# Fitting a nanobody to a helix and its neighboring loops

A leucine at the end of a helix, flanked by polar residues and close to hydrophobic loop side chains, marks this site on a GTPase from Oxalicibacterium faecigallinarum. The binder is a nanobody. All structures here are modeled, so every effect on binding is a prediction rather than a measurement.

Target: MIPTTLVTGSSSFHRDTAILSQLDPALHTAIILEGLSDGRDVFPSPDVSRIQLHRIAAGCMCCTGNLVMRVTLNRLLRSKPDRLFISVANDLHLAQLRDVLMAPPYDQYLNLTDDLRLP

Starting nanobody: QVQLVESGGGLVQAGGSLRLSCAASGSISGISLMGWYRQAPGKQRDFLAVINRYGLKLYADSVKGRFTISRDNAKNTAYLQMNSLKVEDTAVYYCAAAIITGSYHEYWGQGTQVTVSS

Folding the sequences together gives this model.
């Protein structure tokens, strides 16, 4: 089962930094980022690390039956990552997101860890 | 509590090099990330480089190839080697450290001035 950590609060830059603090270059890590890039590239290119990065538009993690999130999860699970981080721009729908991650089929693949909650 | 002390700043001619040091003290066992930022007069504080406890390094595009971050875990010290310095690198350089133990906590040094003359 893939350890999966939700990262919430603060700014996108601080959430990205918190994820970076946890990255082990020996592991294949998938990262889902909610929201538009602010023009700063914080994560290394695939050539220098085992990072698989996915961006989802703000609010799309929980909209329309979570379709965009489910498609993204299905794609990243095919690569069989060792670790998953999900950066959540807005925690208004955090409970819905947890329900998706803890329900079939994802409950067979994902093990939710304690959140990284940024002030 | 973590205290961060920067050193190694100063005046250098364009094209020259400097090495900045950031010594960490206090409750340092929880530090998972150390990084360098800079702030020029009238500008926002900019990210430069970060290193995590596993040795993963990231750089801002503006300094890739010129700056190198490293960490000496025995001395609890991070370094920023700055080569091919330009006048636009003139700024106050800040060290930062992050502790992540279920919550994010960050600590900042006092800053060290780097001035690059033409």
């Amino acid at each position: 089962m893939i350890p999966t950590t939700l990262v919430t609060g603060s700014s996108s830059f601080h959430r990205d930094t918190a994820i970076l603090s946890q990255l082990d270059p020996a592991l294949h890590t998938a990262i889902i980022l909610e929201g538009l890039s602010d023009g700063r590239d914080v994560f290394p290119s695939p050539d220098v690390s085992r990072i698989q990065l996915h961006r989802i538009a703000a609010g799309c993690m929980c909209c329309t039956g979570n379709l965009v999130m489910r498609v993204t999860l299905n794609r990243l699970l095919r690569s069989k990552p060792d670790r998953l981080f999900i950066s959540v721009a807005n925690d208004l729908h955090l409970a819905q997101l947890r329900d998706v991650l803890m329900a079939p089929p994802y409950d067979q693949y994902l093990n939710l860890t304690d959140d990284l909650r940024l002030p | 509590q973590v205290q961060l002390v920067e050193s190694g700043g100063g005046l250098v001619q364009a094209g020259g090099s400097l090495r900045l040091s950031c010594a960490a003290s206090g409750s340092i066992s929880g530090i998972s990330l150390m990084g360098w930022y800079r702030q020029a007069p009238g500008k926002q504080r900019d990210f430069l480089a970060v290193i995590n406890r596993y040795g993963l390094k990231l750089y801002a595009d503006s300094v890739k190839g010129r700056f190198t971050i490293s960490r000496d875990n025995a001395k609890n010290t991070a370094y920023l080697q700055m080569n091919s310095l330009k006048v636009e690198d003139t700024a106050v350089y800040y060290c930062a450290a992050a502790i992540i133990t279920g919550s994010y906590h960050e600590y900042w040094g006092q800053g060290t001035q780097v001035t690059v003359s033409s």

Numbering is sequential along each chain, with no antibody scheme. That leucine is target L20, initially touched by binder L33 in CDR1 and L58 in CDR2. Each variant is made from and compared with the reference, the best design so far.

## 1. Position 54

What does Y54->D in CDR2 do? It brings a large predicted loss. The tyrosine lies against target L23, D24 and P25, while the variant finds no reliable pose. Losing the ring probably matters, and aspartate may also repel D24.

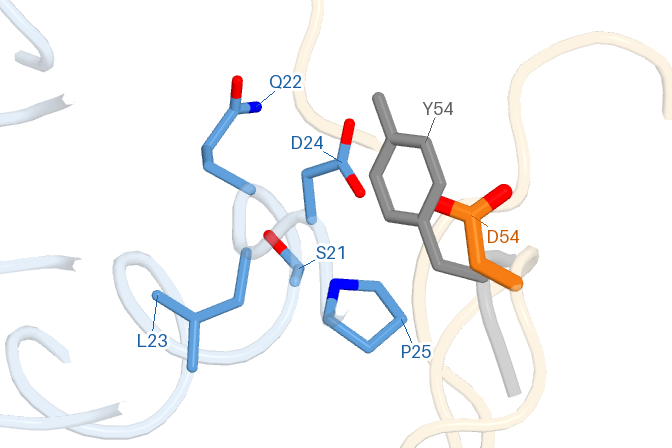
Y54->D near target L23, D24 and P25, with the old side chain gray, the new one orange and the target blue. The close-ups each come from a single predicted structure, whose polar contacts are dashed; the discussion ignores those that don't recur across predictions.

## 2. Positions 103 and 104

How do S103->T and Y104->R in CDR3 fare? They yield a large predicted gain and become the reference. Binder 104 leaves target L118 to rest against H14 and hydrogen-bond to T17. Binder T103, unlike the serine, bonds to the backbone of target R117, as does binder G102. These polar links may anchor the loop, though neither replacement can claim the credit alone.

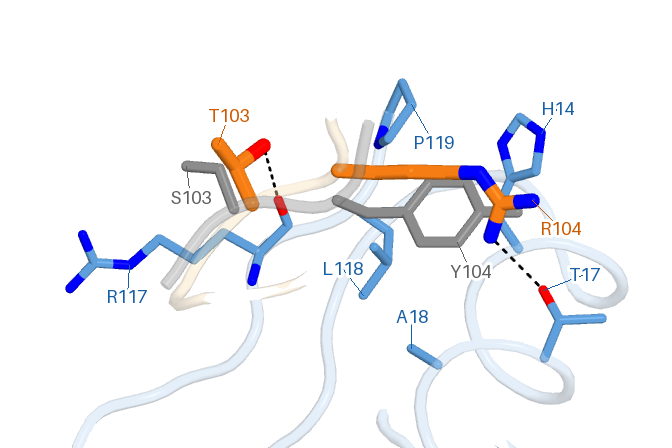
Y104->R and S103->T near target H14, T17, R117 and L118.

## 3. Position 58

Does L58->V in CDR2 matter? It is expected to hurt greatly. Valine keeps leucine's contact with target V42 and adds L20, but binder R104 loses target H14. The local contacts do not explain so large a drop.

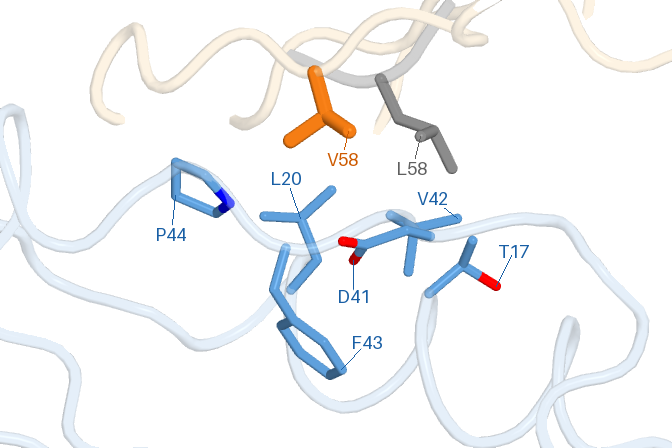
L58->V near target L20 and V42.

## 4. Positions 52 and 54

What follows from N52->Y and Y54->L in CDR2? The predicted loss is large, with no dependable pose. Binder N52 hydrogen-bonds to the backbone of target L20 and L23, which a bulky tyrosine probably cannot imitate. The ring at 54 disappears too, so the blame cannot be divided.

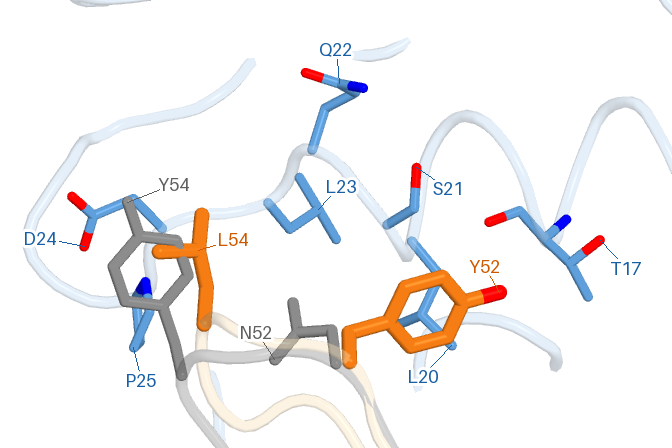
N52->Y and Y54->L, laid onto the reference pose, near target L20 to P25.

## 5. Positions 50, 100 and 102

What about V50->W in CDR2, with I100->R and G102->M in CDR3? Together they are expected to hurt badly, and no convincing pose emerges. In the reference, V50 grazes target L20, I100 covers A18 and G102 bonds to R117. All three grow, so crowding is plausible.

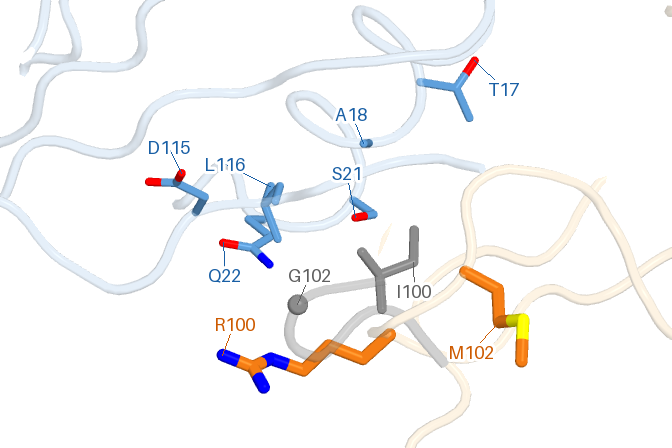
I100->R and G102->M near target A18, D115 and L116.

## 6. Positions 33 and 52

How does L33->N in CDR1 combine with N52->I? The pair gives a large predicted loss and an uncertain pose. Binder L33 sits against target T17, L20 and S21. The replacements put a polar group at that packing position and remove the hydrogen-bonding amide at 52; either could be costly.

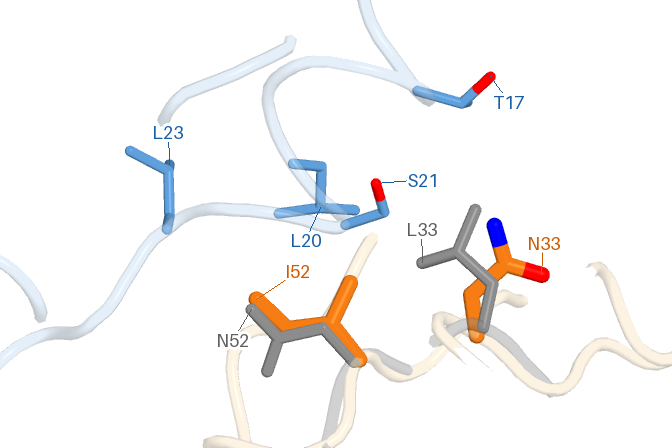
L33->N and N52->I, laid onto the reference pose, near target T17, L20, S21 and L23.

## 7. Positions 32 and 52

What comes of S32->R in CDR1 with N52->S? A large predicted loss results. Arginine turns a glancing contact with target S21 into packing and a backbone hydrogen bond. Serine touches L20 but lacks asparagine's bonds to L20 and L23, which the new contacts apparently cannot replace.

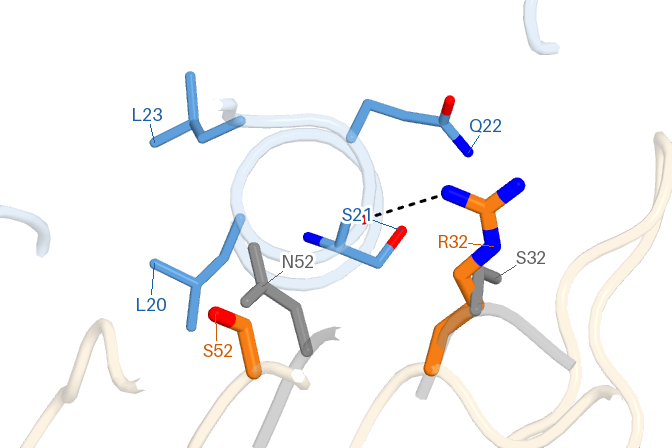
N52->S and S32->R near target L20, S21 and L23.

## 8. Positions 54 and 58

Where do Y54->A and L58->F lead? They are expected to hurt considerably. Phenylalanine spreads from target V42 to L20, F43 and P44, but alanine retains only P25. The missing tyrosine may outweigh the added packing, although phenylalanine is not tested alone.

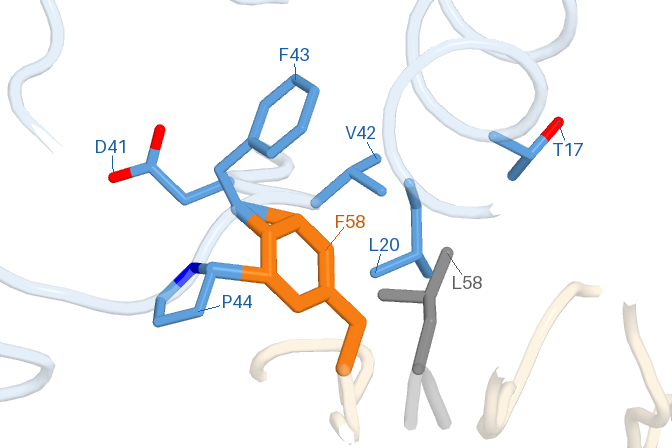
L58->F near target L20, V42, F43 and P44.

## 9. Positions 32 and 56

What happens with S32->H and, in CDR2, L56->F? The predicted loss is large. Histidine, like serine, only brushes target S21. Phenylalanine keeps L23 and P25 while trading V48 for L20. CDR3 loses its bonds to target R117, suggesting a disturbance across the interface.

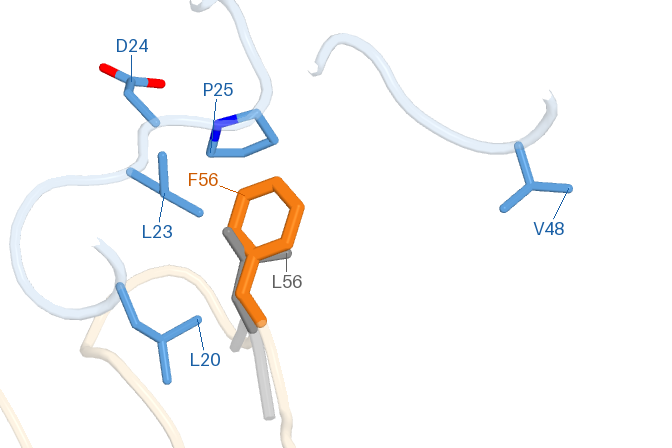
L56->F near target L20, L23, P25 and V48.

## 10. Positions 52 and 100

How do N52->Q and I100->Q compare with the reference? They bring a large predicted loss, and the pose is unresolved. Glutamine keeps the amide at 52 but may overreach the target backbone. At 100, it puts a polar group where isoleucine covers target A18.

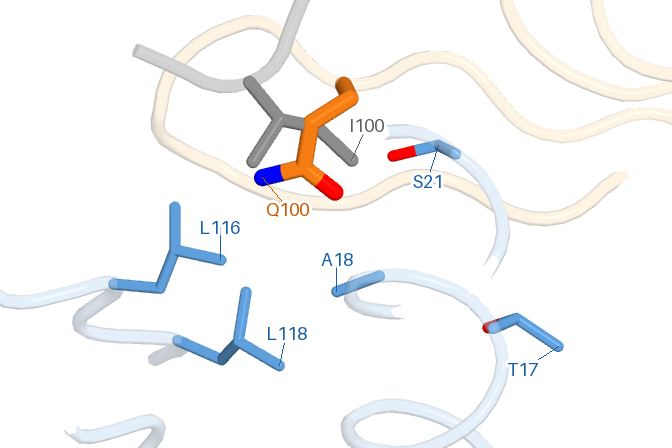
I100->Q near target T17, A18 and S21.

## 11. Positions 54, 56 and 104

What do Y54->N, L56->Y and R104->N do together? They are expected to hurt severely. N54 bonds to the backbone of target L23 but gives up P25. Y56 trades target P25 and V48 for L20 and I51, and the short N104 scarcely reaches H14 and T17. The pose shifts, with no single cause identifiable.

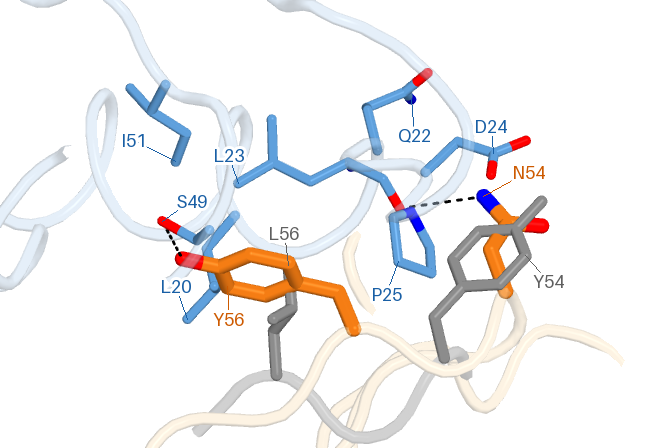
L56->Y and Y54->N near target L20, L23, P25 and I51.

## 12. Position 56

What does L56->F do alone? It produces a clear predicted loss. The ring gains target L20 and I51 but leaves V48. The pose moves and binder Y54 loses target L23 and D24, so extra bulk here seems to displace a useful neighbor.

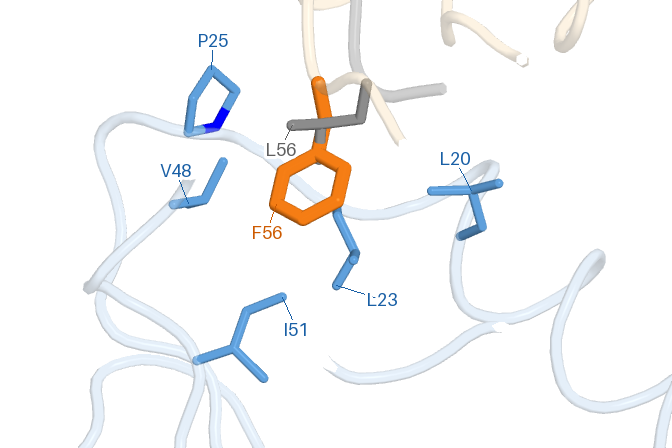
L56->F near target L20, L23, V48 and I51.

## 13. Positions 58, 102 and 103

How do L58->M, G102->R and T103->G fare? The prediction is essentially unchanged, and the reference stays. Methionine extends beyond target V42 to D16, T17, L20 and F43. R102 forms a salt bridge with target D114, but the bonds from 102 and 103 to R117 vanish. Gains and costs may cancel.

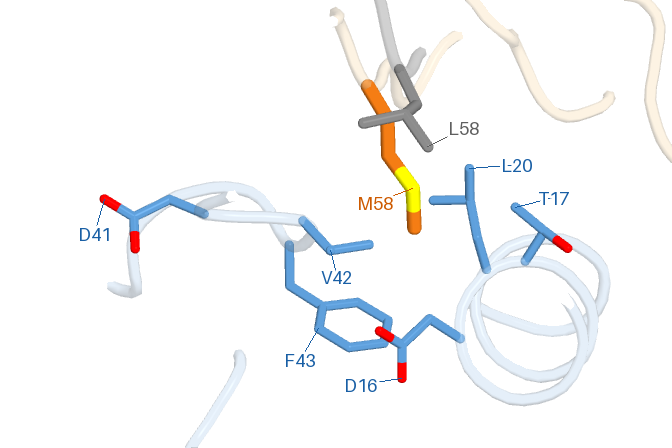
L58->M near target D16, T17, L20, V42 and F43.

## 14. Positions 30, 57 and 105

What follows from G30->R, K57->T and H105->T, one in each CDR? They are expected to help and are carried forward. Positions 30 and 105 make no lasting target contact before or after, and T57 merely skims target L20 and P44. Binder K64 gains a salt bridge to target D41, while T103 loses its bond to R117. These contacts leave the gain largely unexplained.

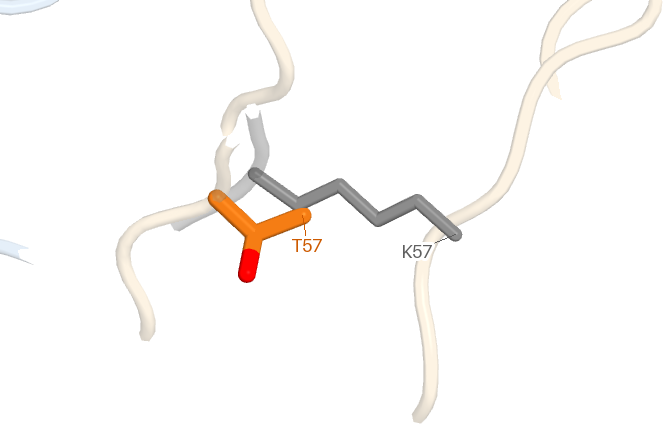
K57->T, with no target residue close enough to draw.

## 15. Position 58

What does L58->M do by itself? It gives a clear predicted gain and joins the reference. Where leucine meets only target V42, methionine also reaches D16, L20 and F43, although binder K64 loses its salt bridge. A long, flexible side chain probably fits between helix and loop better than branched leucine or valine.

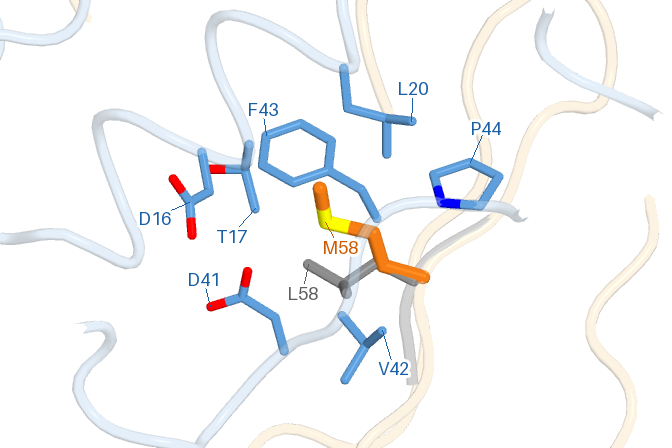
L58->M near target D16, L20, V42 and F43.

## 16. Positions 54, 102 and 103

What comes of Y54->L, G102->R and T103->G? The predicted loss is large. Leucine keeps target D24 but misses L23 and P25. R102 loses glycine's backbone bond to R117, and 103 stays marginal. The same CDR3 pair appears in the neutral variant 13, which points suspicion toward 54.

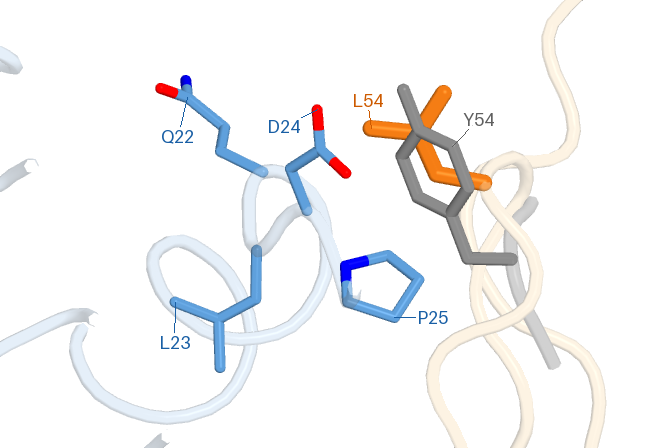
Y54->L near target L23, D24 and P25.

## 17. Positions 57, 58 and 104

And T57->K, M58->L and R104->Y, all restoring starting residues? They are expected to hurt greatly. Lysine only grazes target P44, leucine retreats to V42, and tyrosine abandons H14 and T17 for L118. This fits the earlier gain from methionine and suggests, without isolating it, a role for arginine.

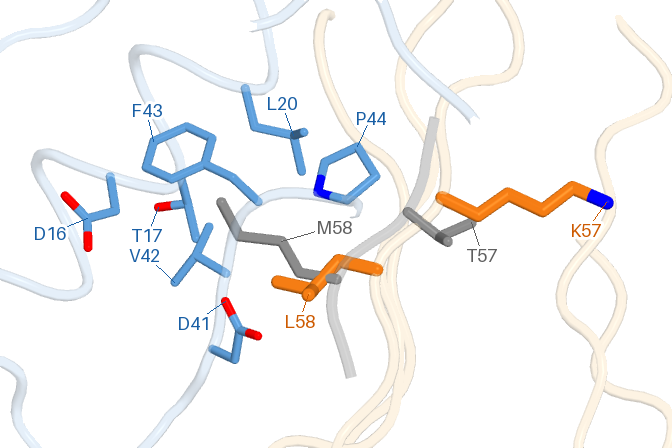
M58->L and T57->K near target D16, L20, V42, F43 and P44.

## What the target favors

Variant 15 is the best overall, with a confident modeled interface and a large predicted gain over the start. It carries G30->R, K57->T, L58->M, S103->T, Y104->R and H105->T.

Final nanobody: QVQLVESGGGLVQAGGSLRLSCAASGSISRISLMGWYRQAPGKQRDFLAVINRYGLTMYADSVKGRFTISRDNAKNTAYLQMNSLKVEDTAVYYCAAAIITGTRTEYWGQGTQVTVSS

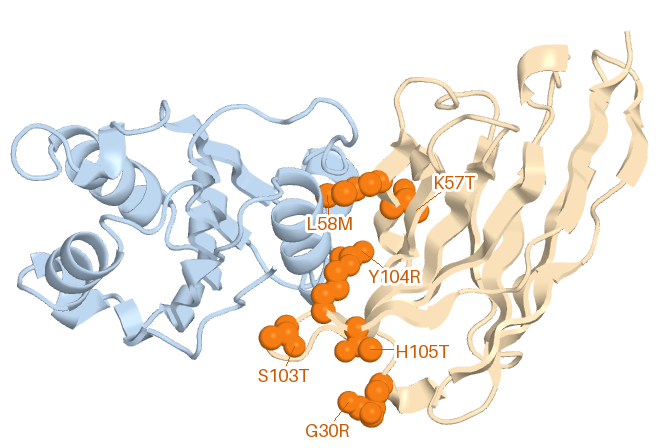
The final complex, with the target pale blue, the binder pale orange and side chains that differ from the start as orange spheres.

The predictions favor a closely fitted CDR2: asparagine at 52 for the backbone of target L20 and L23, tyrosine at 54 across L23 to P25, leucine at 56 beside L23 and V48, and flexible methionine at 58 between L20, V42 and F43. The evidence is most direct at 54, 56 and 58, where single replacements are tested.

Around this core, the favored design keeps hydrophobic L33 and I100 on the target helix, and framework aromatics Y37 and F47 on target F13. In CDR3, G102 bonds to the backbone of target R117, and the long, polar R104 reaches H14 and T17.

The predictions discourage aromatic bulk at 56, valine at 58 and loss of the ring at 54. Every variant that replaces N52 also fares badly, though always alongside another replacement. Added contacts alone do not promise a predicted gain, especially when existing ones are displaced.